Scientist: The starting design is a 79-residue minibinder against a lipocalin-like domain-containing protein from Flavobacteriaceae.

Target sequence: MKKLLLLLLTTFSLSCCNKDDDNPQTLPPATQTGAGTFACYVNGKPFIDNSGGFFNCFYQLVDGEYYFSIGGNDEDILPQNIYIQTQKRTISEGETLIFNEIADGNANAGAGFTLSITENYQSYTNTIYSGQLIITKLDFADNIVSGTFSFDILHPVTGEIIQIRDGRFDTIFTQ

Starting design: MKKKKLSKEGHELFKDLVNQLMDENKELLKELKISPNEVWHAFDKHQAEMNTAGKDDPEEVYEEFKKLFEKMIEERKKQ

Computed backbone of the complex, before any changes:
Amino acid sequence: MKKLLLLLLTTFSLSCCNKDDDNPQTLPPATQTGAGTFACYVNGKPFIDNSGGFFNCFYQLVDGEYYFSIGGNDEDILPQNIYIQTQKRTISEGETLIFNEIADGNANAGAGFTLSITENYQSYTNTIYSGQLIITKLDFADNIVSGTFSFDILHPVTGEIIQIRDGRFDTIFTQ
Amino acid sequence: MKKKKLSKEGHELFKDLVNQLMDENKELLKELKISPNEVWHAFDKHQAEMNTAGKDDPEEVYEEFKKLFEKMIEERKKQ
């Protein structure tokens, strides 16, 4: 009884200084309505697009080939930019795509790291650092696309593995 | 307090201008093997940086992007 009371007092004292930091631990839901969301965890930290739904998503036919591209941006975390794309490859509702290197017929993902005004780097998936994309909705009537994703990349300077997990997007695409 | 960013109309104008830039340079992009995705990736990054910087004029945002586009082309020529 007395030891339990002492433990409770100690725990209470340790937690009081960080109450405001507990707030943004969940991601926006994985909806399929064109809500304008792009979010994931980057090494366990939330990455939530903060453009207000103005991030870009393209699914276009160019010179006889299909290109899908979506990118999210969060100024409060590194990487600040996360990208998912296909090159000369259609996407379909319900499809799972394996991320690979940038090449014709592939899906890939990557991230942008702005370390200073003069230091901008990019890192992309490849045959070793990989992941997947699931297209959960593709609706040409309302131009809605949604999906889930996860992947690994290397930090472009330190070589640390960056784990992107529980990714989701739901937005309007440009044809 | 949200930072200033392009209006919806400004965003669409910027997209249209970048599409026009790509079409005007389509044979050069094809020769240098610069894919539409590489241009759209640079476009997305540039828009995010301009939003963070509080730039809300689509013509200014486009003129700065055009410099990045020209740099992308020149760097690819060195390869």

How does the binder sit?

Colleague: Every structure and binding effect we discuss is computed, not measured. Two helices lie against the target's strands and loops. On helix 1, K8 and H11 rest on target F54, while K15 meets target F58 and T174. On helix 2, P36 and N37 sit by target Y67, W40 covers target F58, and F43, D44 and Q47 gather around target N56.

Scientist: With that as the parent, what does N37Q do?

Colleague: It is predicted to be strongly deleterious. The asparagine lies against target Y67 and Q85 and hydrogen-bonds to the backbone of target T86. Glutamine's extra methylene may push the amide out of position, but this design has no reliable pose to confirm that.

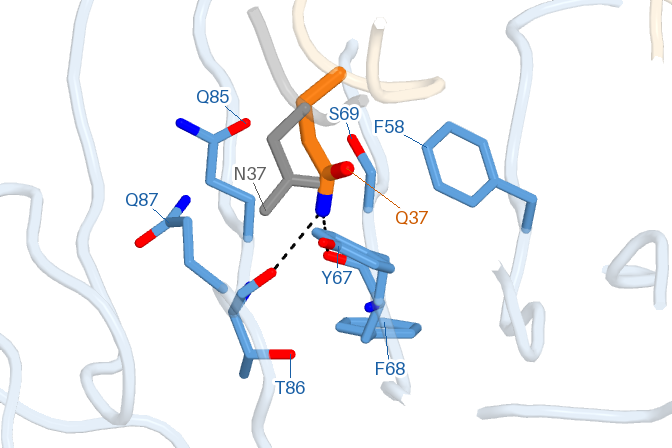
N37Q near target Y67, Q85 and T86, with the old side chain gray, the new one orange and target residues blue. In every panel, a dashed line is a polar contact in that particular model; the text follows the consensus of the predictions, so the two can differ.

Scientist: What about P36F?

Colleague: Predicted affinity decreases sharply. Proline nestles against target V62 and Y67, where a phenyl ring may be too bulky. The variant cannot be placed with confidence, so its contacts are unknown.

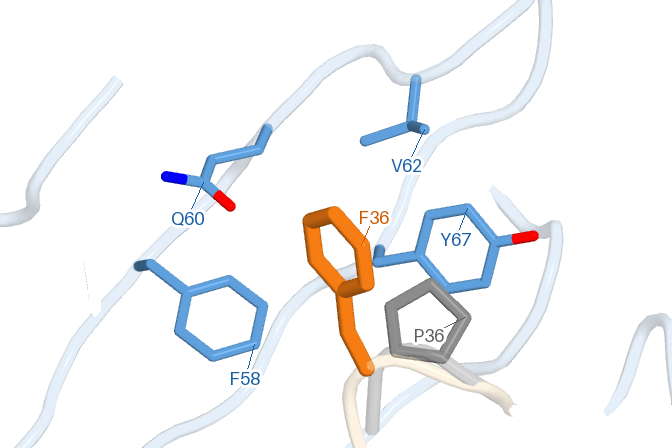
P36F beside target V62 and Y67.

Scientist: How does K5R fare, in the binder's N-terminal loop?

Colleague: It is computed to be unfavorable. Lysine only grazes target S51, whereas arginine hydrogen-bonds to target N50 and forms a salt bridge with target E75. Binder P36 and H41 also gain contacts, so the visible interactions don't explain the loss.

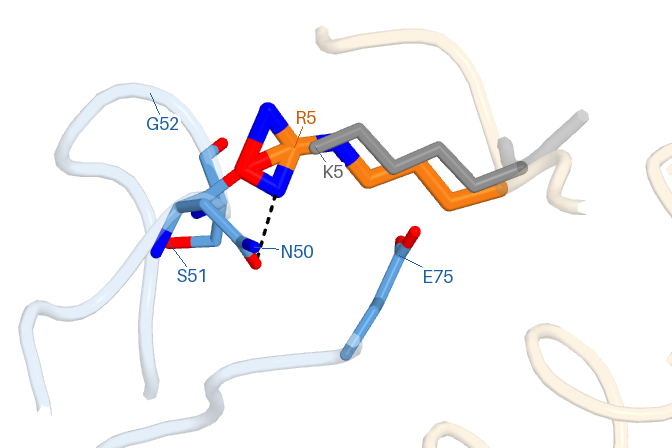
K5R near target N50, S51 and E75, with the old binder laid onto the new pose.

Scientist: And K5N?

Colleague: Predicted affinity decreases. Asparagine gives up lysine's reach and charge, but the modelled pose is too uncertain to show what replaces the light touch on target S51. Charge alone cannot account for both results here, since arginine keeps it.

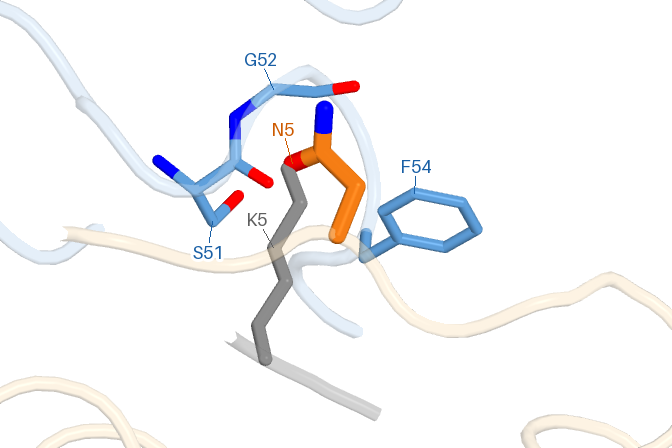
K5N near target S51, G52 and F54, with the variant laid onto the parent's pose.

Scientist: What happens with N37I?

Colleague: That mutation is predicted to be deleterious. Isoleucine keeps contact with target Y67 and Q85 and adds F58, but its side chain cannot hydrogen-bond to target T86. Binder D44 also loses its bond to target N56. Nonpolar packing seems a poor substitute for a polar group here.

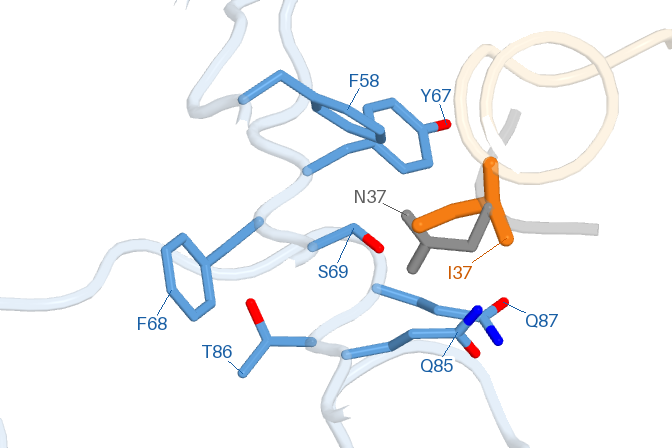
N37I among target F58, Y67, Q85 and T86.

Scientist: What does F43M do?

Colleague: Predicted affinity increases greatly, and this design becomes the parent. Phenylalanine rests against target N56, while methionine reaches both N56 and F58. Binder W40, a turn away on helix 2, gains packing against target Y67 and S69. A flexible chain probably fits where the rigid ring sits awkwardly, letting the helix settle.

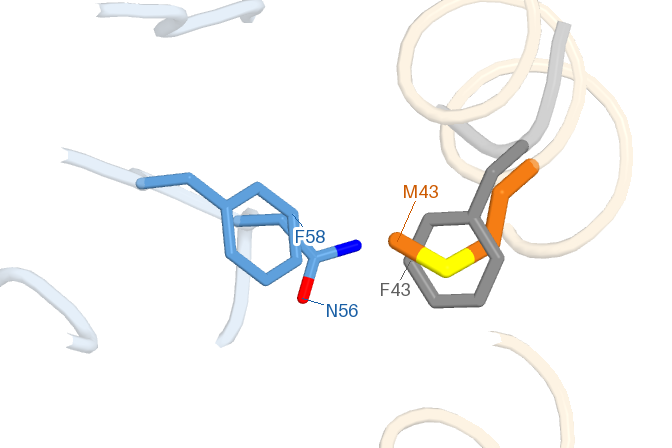
F43M beside target N56 and F58.

Scientist: How does D44A compare with that parent?

Colleague: It is computed to be unfavorable. Aspartate lies against target N56 and hydrogen-bonds to it. Alanine merely brushes target N56, N73 and Y83, which likely leaves this polar patch short of a partner.

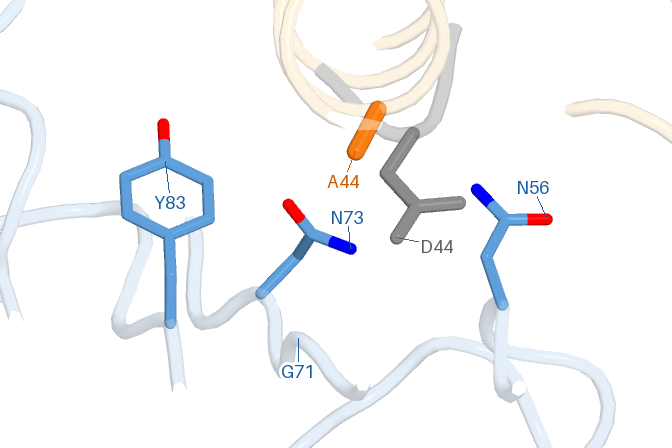
D44A facing target N56, N73 and Y83.

Scientist: And N19L, on helix 1?

Colleague: It is predicted to be beneficial, so it joins F43M in the parent. Asparagine hardly reaches target F58 and Q60, whereas leucine packs against F58. A hydrocarbon side chain plausibly suits that aromatic ring better than an amide does.

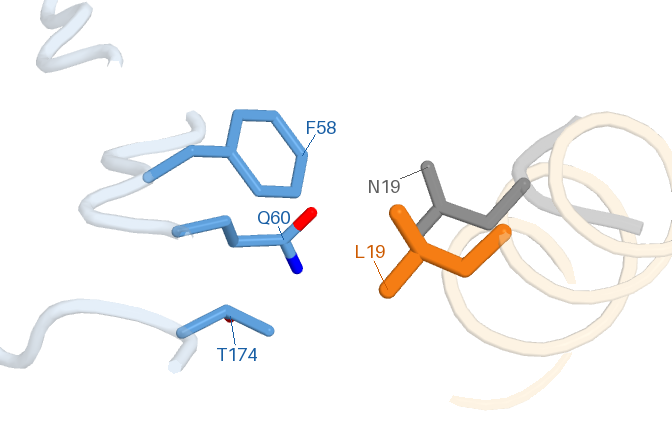
N19L near target F58 and Q60.

Scientist: What if that position then changes again, as L19V?

Colleague: Predicted affinity decreases, and leucine stays. Valine only skims target F58, apparently too short to cover it, and its beta-branching is also less suited to a helix. Binder H11 loses a hydrogen bond to target N56, although binder N37 gains contacts.

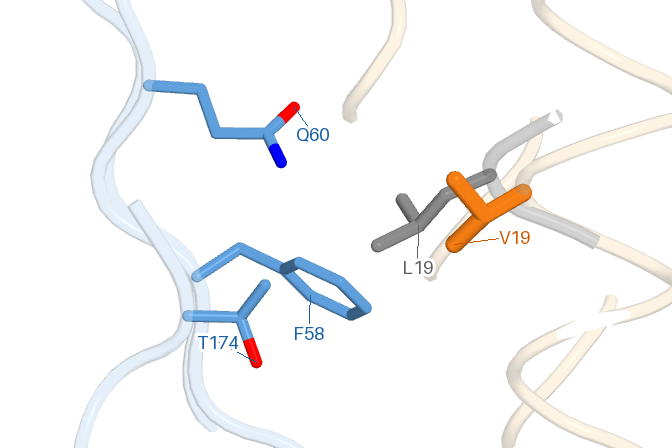
L19V near target F58 and Q60.

Scientist: Back on helix 2, how does N37S come out?

Colleague: It is predicted to be neutral, and the parent keeps asparagine. Serine still meets target Q85 but lacks the bond to the backbone of target T86, while binder Q47 gains one to target N56. The T86 bond therefore looks dispensable, at least with a small polar replacement.

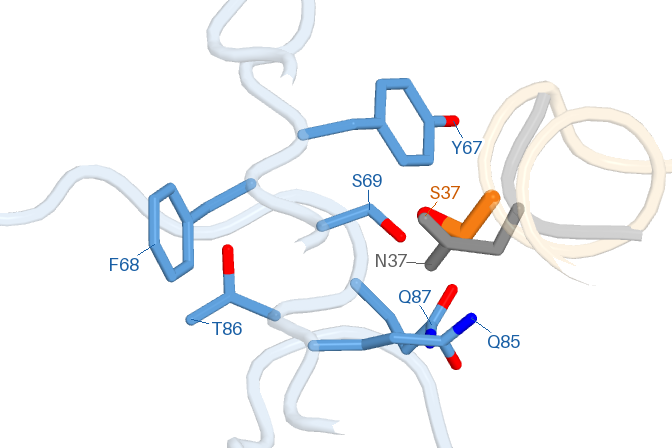
N37S beside target Q85 and T86.

Scientist: What is the effect of M43V?

Colleague: The mutation is computed to be unfavorable. Methionine spans target N56 and F58, but valine scarcely reaches N56. Binder L19 loses its packing on target F58, and binder W40 its packing on target Q60 and Y67, though some new contacts appear. Together with the phenylalanine result, this suggests the position needs both reach and flexibility.

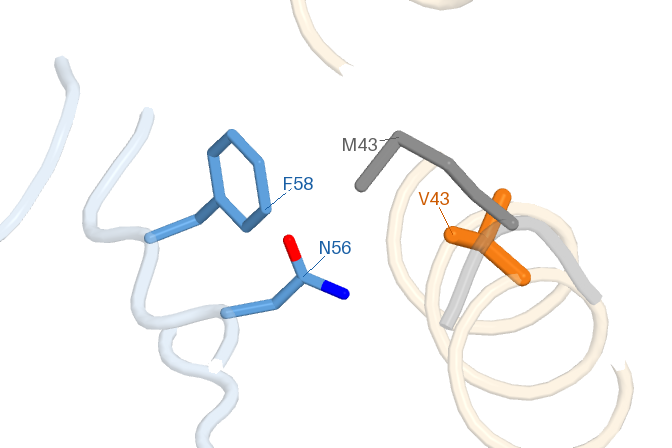
M43V beside target N56 and F58.

Scientist: And K45L?

Colleague: Predicted affinity increases, and the parent now carries N19L+F43M+K45L. Lysine makes only glancing contact with target N120, whereas leucine settles against target N81. Binder N37 and D44 gain packing on target Y67 and G71 respectively, and binder Q47 bonds to target N56. Leucine may help seat helix 2 more snugly.

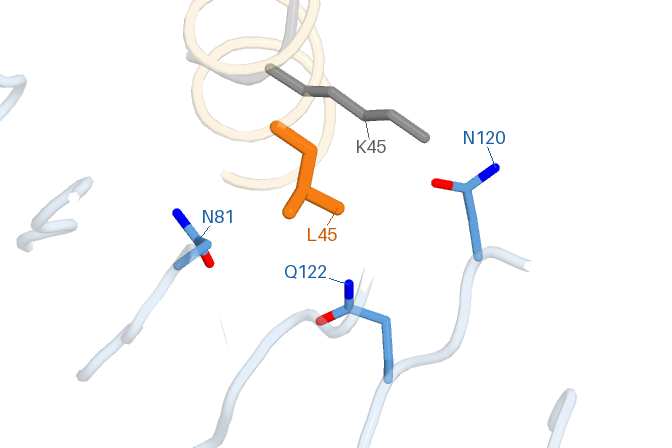
K45L near target N81, N120 and Q122.

Scientist: How does P36L do?

Colleague: It is predicted to be strongly deleterious. Leucine retains proline's contact with target V62 but loses Y67, and binder K30 no longer packs against target D63. As with phenylalanine, the likely reading is that a larger side chain cannot reproduce proline's compact fit or backbone shape.

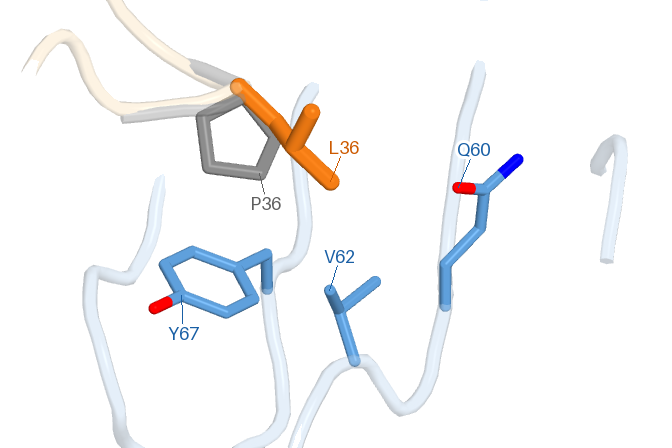
P36L beside target V62 and Y67.

Scientist: What about W40Q?

Colleague: Predicted affinity decreases. Tryptophan spreads across target F58, Q60 and Y67. Glutamine keeps the F58 contact and hydrogen-bonds to target S69 and Y83. Binder N37 and H41 gain bonds too, while binder D44 loses its packing on target G71. The added polar contacts apparently cannot replace the broad indole surface.

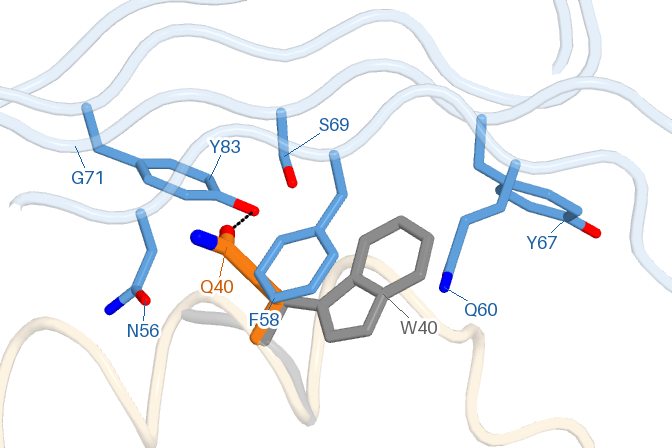
W40Q among target F58, Q60, Y67, S69 and Y83.

Scientist: And N37T?

Colleague: That is predicted to be neutral, so the parent is unchanged. Threonine preserves the packing on target Y67 and Q85 and the hydrogen bonds to target Y83 and Q85, and trades the bond to target T86 for one to Q87. Like serine, it is short and polar, which seems sufficient.

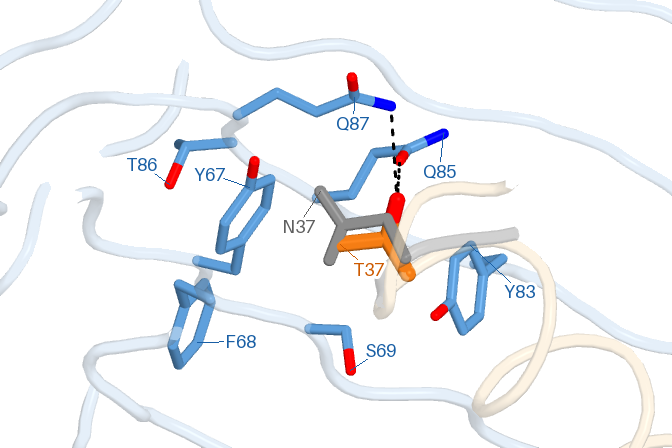
N37T among target Y67, Y83, Q85, T86 and Q87.

Scientist: Which design is best overall?

Colleague: It is N19L+F43M+K45L, with a confidently modelled interface and a predicted affinity far above that of the start.

Its sequence: MKKKKLSKEGHELFKDLVLQLMDENKELLKELKISPNEVWHAMDLHQAEMNTAGKDDPEEVYEEFKKLFEKMIEERKKQ

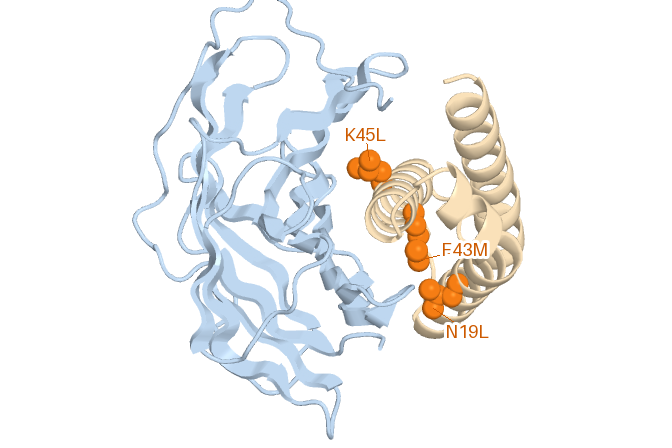
The whole final complex, target pale blue and binder pale orange, with binder L19, M43 and L45 as orange spheres.

Scientist: So what does this target want from a binder?

Colleague: The predictions favor nonpolar cover around target F58, from leucine at binder position 19, tryptophan at 40 and flexible methionine at 43. They also favor proline at 36 against target V62 and Y67, and leucine at 45 against target N81. Among the binder's polar positions, 44 does better with aspartate facing target N56, and 37 takes a short polar side chain, whether asparagine, serine or threonine.

They disfavor bulk at 36, glutamine or isoleucine at 37, valine at 19 or 43, phenylalanine at 43, and swapping lysine at 5 for arginine or asparagine. Extra hydrogen bonds alone are a poor guide, since K5R and W40Q both add them while predicted affinity falls.